Swapping residues on a minibinder for a CENP-V/GFA domain protein

The starting design is a 75-residue helical minibinder, modelled against a CENP-V/GFA domain-containing protein from leotiomyceta. Nothing here is measured: the structures and all effects on binding are computed.

Target: MPTNGRCLCGDVKVQITTPISTLSSLVCHCANCKRRSGGVASYAFMVPKEHASITGDNHVNHSDPNTSSGKPMQRSMCSRCGSPVRIIEGHAPDVWCLQYGLFADEVELPRPKLELFRSKACGWVAEVGEDVKETQ

Starting design: GRRPRMTARELIAELREILPSPVESIEFFFILREIVEEPDPEYRPAYRDDIERARKKAGGRPRLRELIERVEEQL

The binder's helix 2 lies across target strands and the neighbouring loops. Its V23 packs against target M46, P48 and V95, its I26 against E89 and A92, and its F30 against L26, E89, L114 and L116. Along the same helix, E27 hydrogen-bonds to target S24, R33 pairs with E89, and E34 bonds to T135 and Q136.

On one flank, helix 1 rests I12 on target H91 and pairs R16 with D94. On the other, helix 3 follows the target's C-terminal stretch, pairing D50 with K133, while the binder's K57 sits close to the like charge of target K113. Every swap is on the binder, and each round is compared with the best design so far, the current lead.

1. For the F30L+R53V variant, predicted affinity holds steady. In helix 2, leucine keeps the phenylalanine's contacts with target L114 and L116 but not those with L26 and E89. In helix 3, valine gives up the arginine's hydrogen bond to the backbone of target V132 and only grazes the surface. Meanwhile the binder's K57 finds a salt bridge to target D131, among other new contacts, so losses and gains may cancel. The starting design remains the lead.

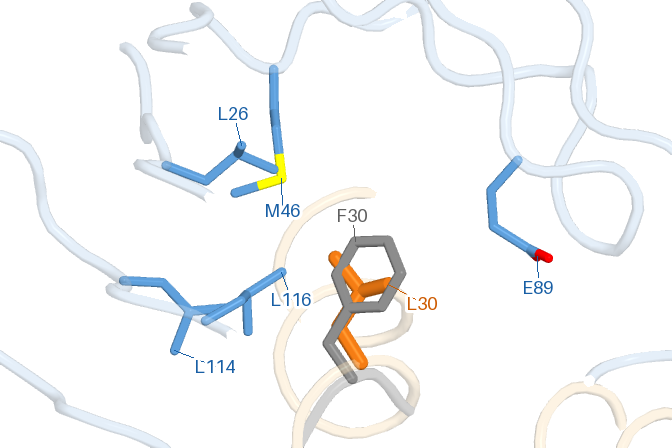
F30L beside target L26, M46, E89, L114 and L116, with the old side chain in gray, the new one in orange and target residues in blue. Only one of the repeated predictions is pictured each time, with dashes for its possible hydrogen bonds; a bond that most other predictions lack is treated as absent in the text.

2. In the R53Q variant, modelled recognition of the target is intact. Glutamine loses the bond to the target's V132 backbone and just brushes L114, while the binder's F30 adds contact with target M46. That hydrogen bond appears dispensable. The swap is not kept.

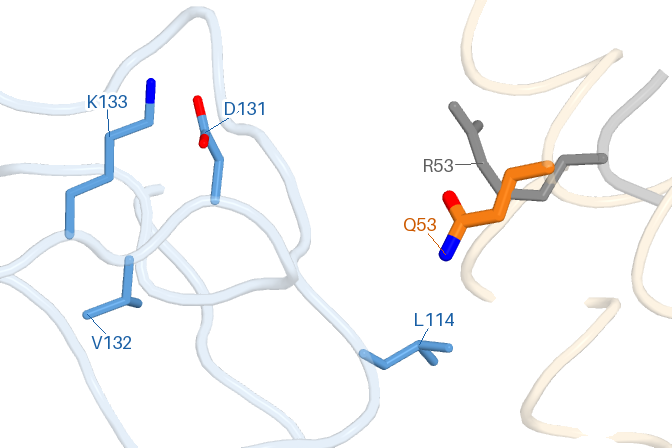
R53Q near target L114, D131, V132 and K133.

3. With V23Y+E34H+K57Q, predicted binding worsens. No reliable placement of the binder emerges, so the new contacts are unknown. Tyrosine may be too large for the spot where valine fits against target M46, P48 and V95. However, the variant also replaces the glutamate that bonds to target T135 and Q136 and removes the charge at binder position 57, so no single swap can be blamed. The lead is unchanged.

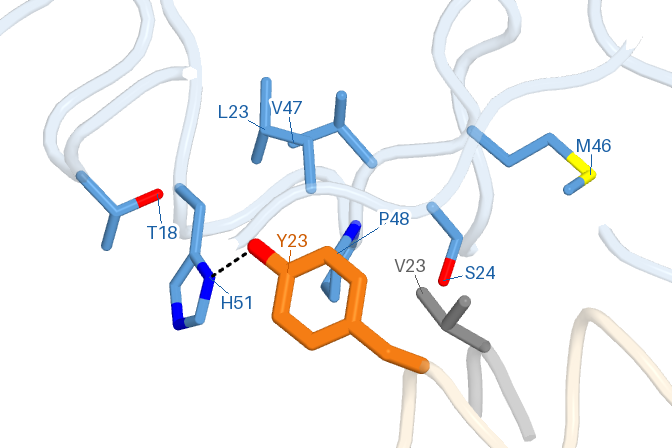
V23Y among target residues including S24, M46, V47 and P48.

4. For the R9D+F30L+K57R variant, computed affinity improves. In helix 1, R9 hardly reaches target H91, whereas aspartate forms a salt bridge with target K71. In helix 3, R57 trades the lysine's like-charge neighbour for a salt bridge to target D131, which the binder's R53 also joins. The smaller L30 retains only target L116. Better charge matching on both flanks is a plausible explanation, though the swaps are not separated here. This becomes the current lead.

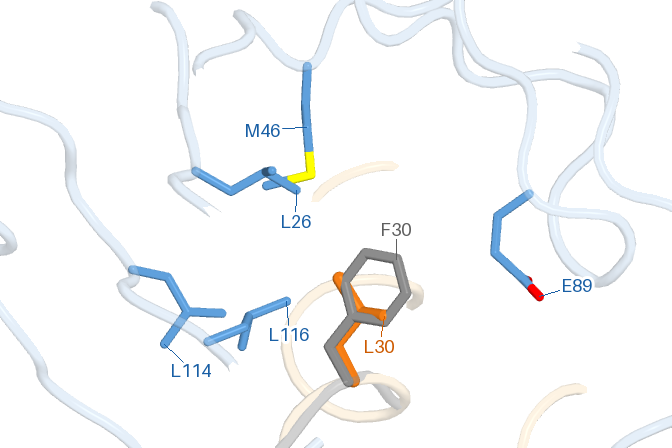
F30L with target L26, M46, E89, L114 and L116.

5. In the Y47N variant, predicted recognition is poorer. The tyrosine in helix 3 lies against target T135, while the shorter asparagine makes no lasting contact. Added packing between the binder's E37 and target S69 does not compensate. The broad ring probably helps seat the target's tail, and Y47 stays.

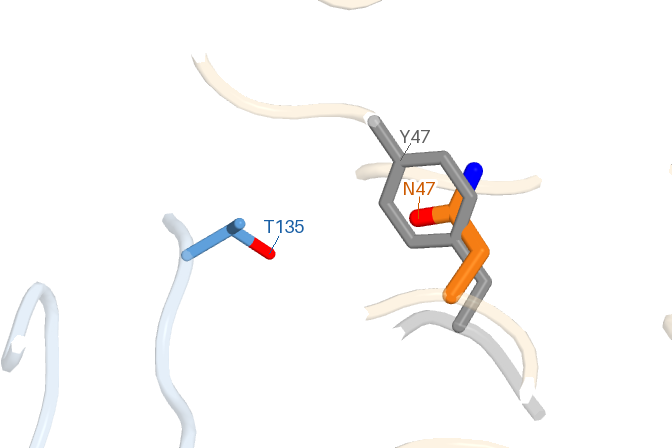
Y47N next to target T135.

6. With I12W, modelled binding holds. Tryptophan keeps the isoleucine's contact with target H91, bonds to its backbone and extends to A92. Elsewhere, binder V23 loses target V95 and binder E27 loses its packing on M46. The bulky ring may gain on helix 1 about what it costs on helix 2. It is not carried forward.

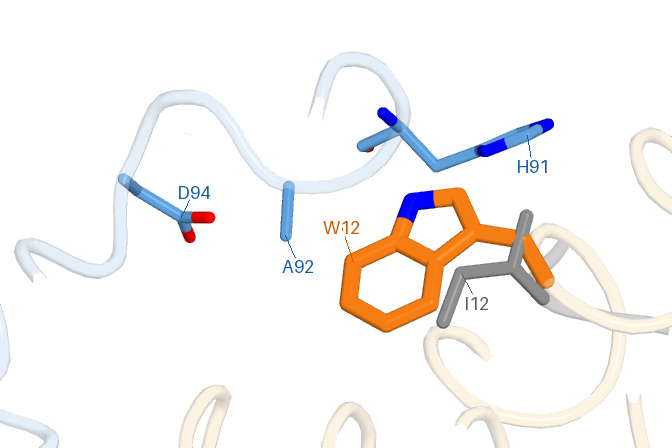
I12W beside target H91, A92 and D94.

7. For the I26L variant, predicted affinity improves. In the current lead, this helix 2 isoleucine touches target A92 and V95. Leucine keeps both and also reaches M46 and E89, and the binder's L30 regains target L114. The two side chains are the same size, so moving the branch farther from the backbone probably gives a better fit. The gain comes even though binder R53 loses its contacts with target D131 and K133. I26L joins the lead.

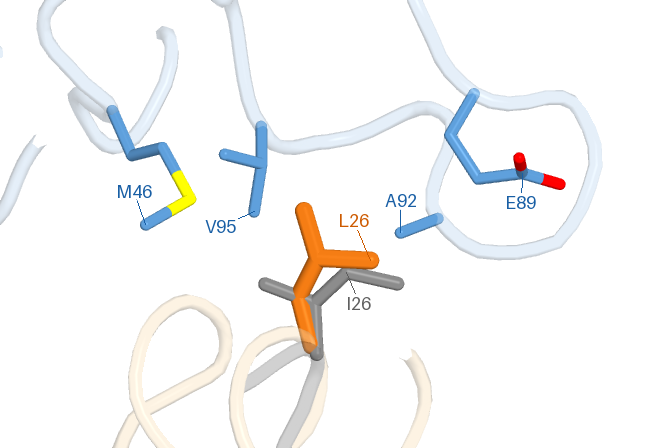
I26L against target M46, E89, A92 and V95.

8. In the R53L variant, computed recognition is better. Leucine replaces the bond to the target's V132 backbone with packing against D131, and the binder's K56 now forms a salt bridge to that aspartate. On helix 2, the binder's L26 and L30 slip off target M46 and L114, respectively. Leucine may offer a nonpolar surface long enough to reach the strand while leaving the charge to its neighbours. Valine and glutamine made little contact here, though both were tried in an earlier background. R53L is kept.

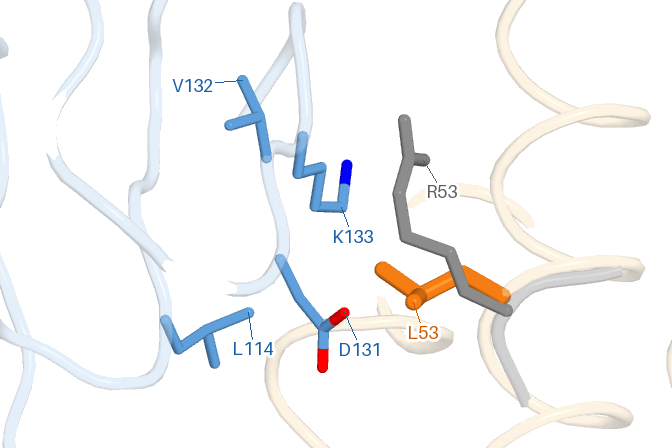
R53L with target L114, D131, V132 and K133.

9. With I31L+A46S, predicted binding is essentially unchanged. Leucine in helix 2 rests on target L114 just as isoleucine does. Serine in helix 3 meets target E134, where alanine only skims T135. Other contacts shift in both directions, with binder L30 recovering target L114 and the bridge from K56 to target D131 dropping out. Neither swap is kept.

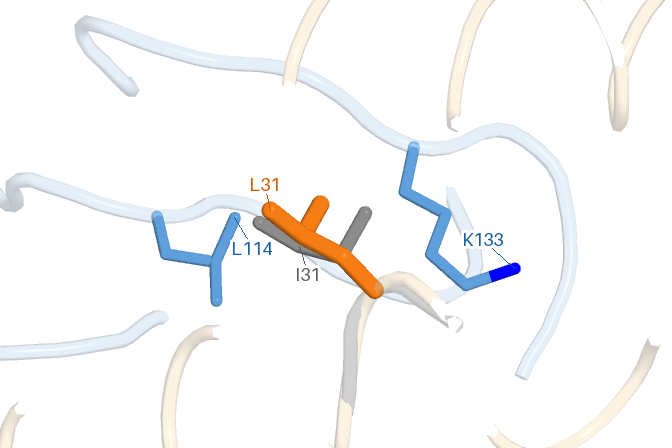
I31L near target L114 and K133.

10. For the E38H variant, modelled affinity holds steady. This loop glutamate has no stable partner, whereas histidine lies against target S68 and bonds to its backbone. A contact between loops at the rim may be too exposed to add much. The lead keeps E38.

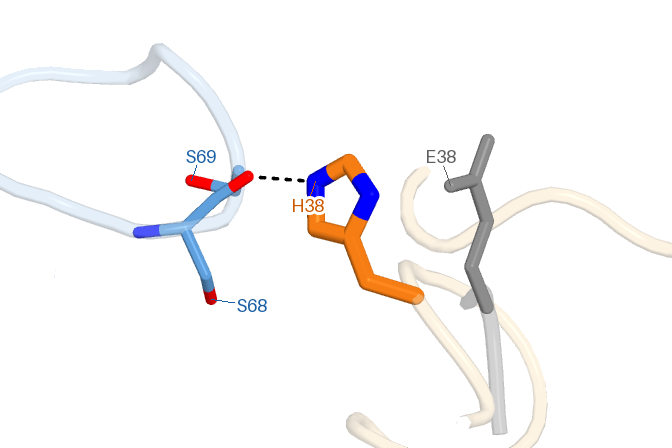
E38H beside target S68 and S69.

11. In the I12M variant, predicted recognition is intact. Methionine covers target H91 as isoleucine does. Together with the tryptophan result, this suggests that the position accepts hydrophobic side chains of quite different shapes. I12 stays.

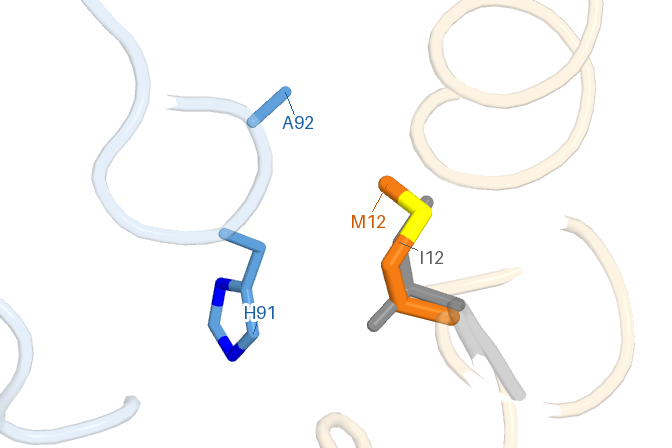
I12M next to target H91 and A92.

12. With A46V, computed binding holds. Alanine only skims target T135, and valine is similarly distant from E134 and T135. The added bulk seems to bury little surface, and the lead is unchanged.

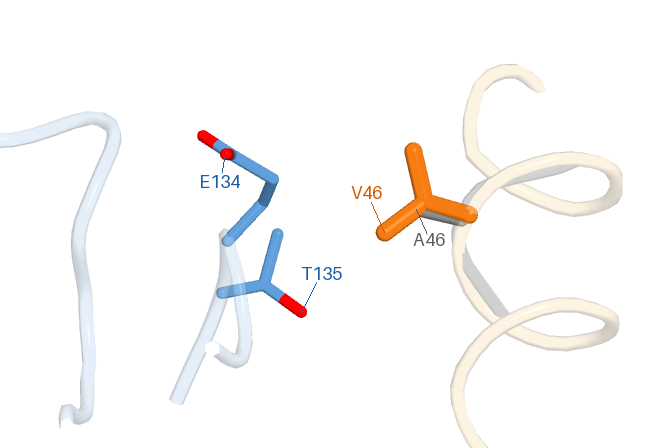
A46V near target E134 and T135.

13. For the D9N variant, predicted affinity stays about level. Asparagine has a similar shape without the charge, and the salt bridge to target K71 gives way to glancing contact with K71 and H91. The bridge therefore seems to contribute little in this lead, a reason not to credit it alone for round 4. D9 remains.

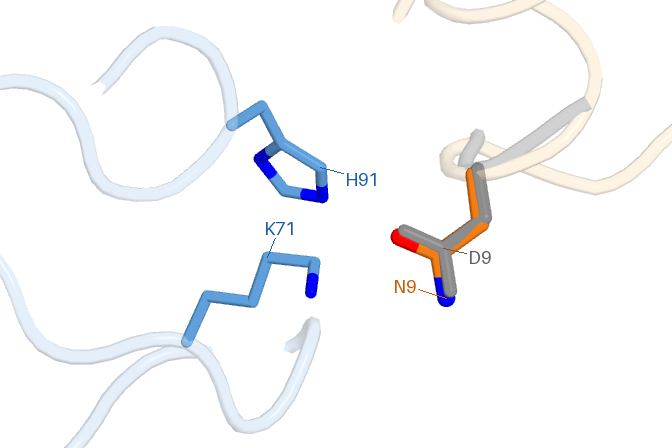
D9N with target K71 and H91.

14. In the I12K+P22T+E27K variant, modelled recognition is far poorer. The binder has no dependable docked position, so only the old contacts can guide an explanation. Binder I12 covers target H91, P22 lies against P48 and V95, and E27 bonds to S24 while touching M46. Putting lysine at both 12 and 27 could be costly at partly buried sites, and losing proline could alter the start of helix 2. Their separate effects are unknown, and all are discarded.

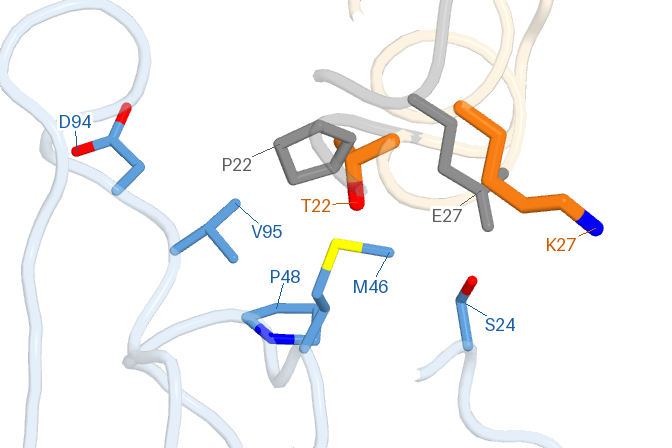
E27K and P22T among target S24, M46, P48, D94 and V95.

15. With P22E+L26M+F29L, predicted binding worsens. Glutamate gives up the proline's packing on target P48 and V95 and brings a negative charge close to target D94. The binder's R16 loses its salt bridge to D94, and I12 comes off target H91. Since M26 and L29 keep their predecessors' partners, charge repulsion is the most visible suspect, but P22E is not tested alone. The current lead stands.

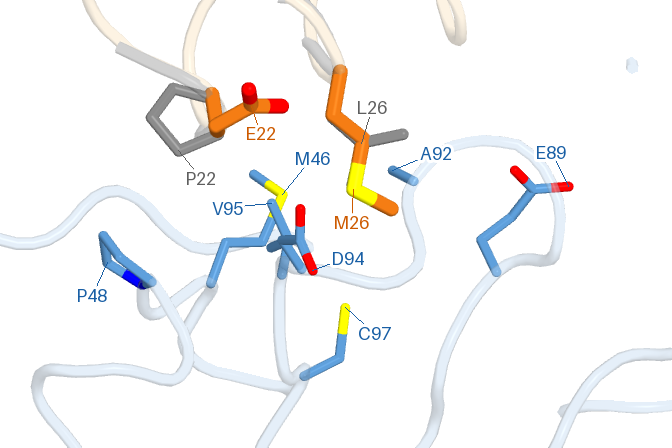
L26M and P22E near target M46, P48, E89, A92, D94 and V95.

16. For the L30V+R33W+E37Q variant, computed affinity holds steady. Valine still touches target L116. Tryptophan gives up the arginine's salt bridge to target E89, spreading instead over S68, S69 and Q136 and bonding to the Q136 backbone. Glutamine bonds to the backbone of target S69, which the glutamate scarcely reaches. The new contacts may offset the lost bridge. None of these swaps is kept.

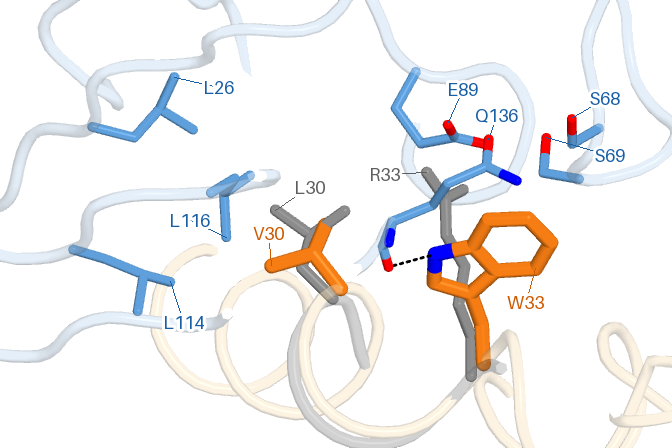
R33W and L30V with target L26, S68, S69, E89, L116 and Q136.

17. In the L30Y variant, predicted recognition is intact. Tyrosine keeps the leucine's contact with target L116, reaches target L26 and E89, and hydrogen-bonds to E89. The site evidently has room for a ring, but filling it brings no clear benefit. L30 stays.

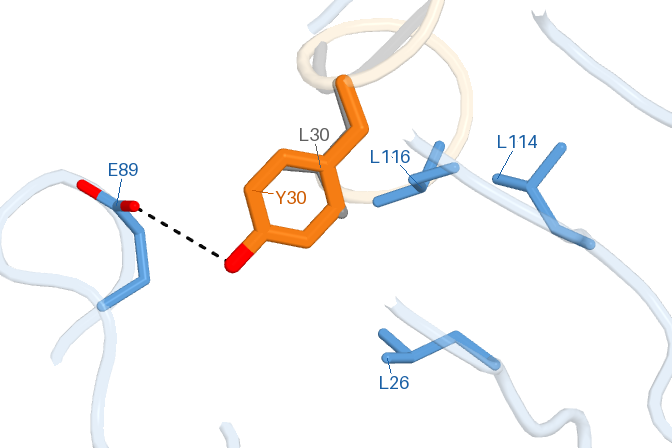
L30Y against target L26, E89, L114 and L116.

18. With E34G+Y43N, modelled binding improves. In helix 2, glycine loses the glutamate's salt bridge to target K133 and its hydrogen bonds to T135 and Q136, and only brushes Q136. In helix 3, the tyrosine's faint contact with target T135 disappears with asparagine. These losses do not explain the gain, and neither swap can be credited alone. Both enter the lead.

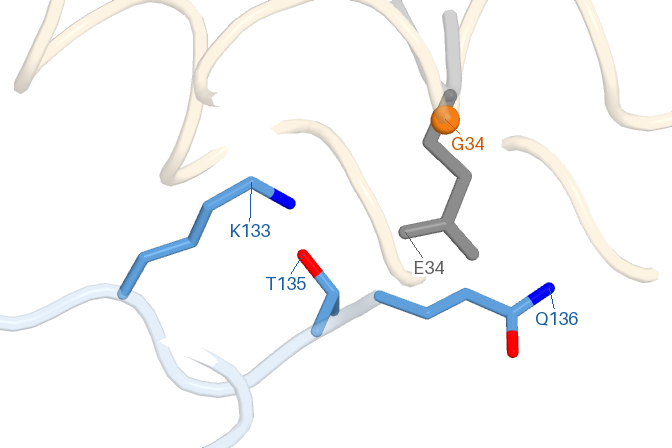
E34G beside target K133, T135 and Q136.

The round 18 design is the best overall, carrying R9D+I26L+F30L+E34G+Y43N+R53L+K57R. It is predicted to bind far better than the starting design, and its interface is modelled with confidence.

Final design: GRRPRMTADELIAELREILPSPVESLEFFLILRGIVEEPDPENRPAYRDDIELARKRAGGRPRLRELIERVEEQL

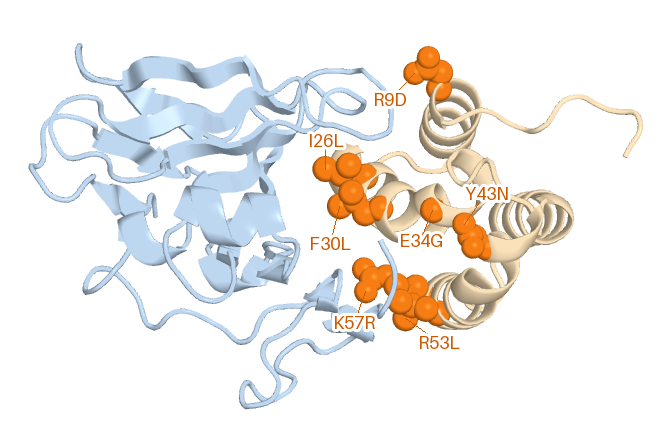
The final complex, with the target in pale blue, the binder in pale orange and the side chains that differ from the start as orange spheres.

The predictions favor a closely fitted nonpolar face on helix 2. Binder P22 and V23 cover the target patch around M46, P48 and V95, and leucine is preferred to isoleucine at binder position 26, against target E89, A92 and V95. Positions 30 and 31 meet target L116 and L114, with position 30 tolerating both aliphatic and aromatic side chains. On helix 1, position 12 accepts a range of hydrophobic residues over target H91.

Along the target's tail, the predictions favor tyrosine at binder position 47 against T135 and leucine at 53 against D131 and K133. The best design surrounds these contacts with complementary charges: binder K56 and R57 face target D131, D50 faces K133, R16 faces D94 and R33 faces E89. Binder E27 supplies a hydrogen bond to target S24. Some polar contacts appear optional, including those of binder D9 and, when Y43N accompanies its removal, E34.

The clearest change to avoid is shortening binder Y47 to asparagine. Combined swaps also argue, less directly, against a bulky ring at 23, an acid at 22 near target D94, and lysines at 12 and 27. Extra contacts at the rim, as at positions 38 and 46, bring no clear predicted gain.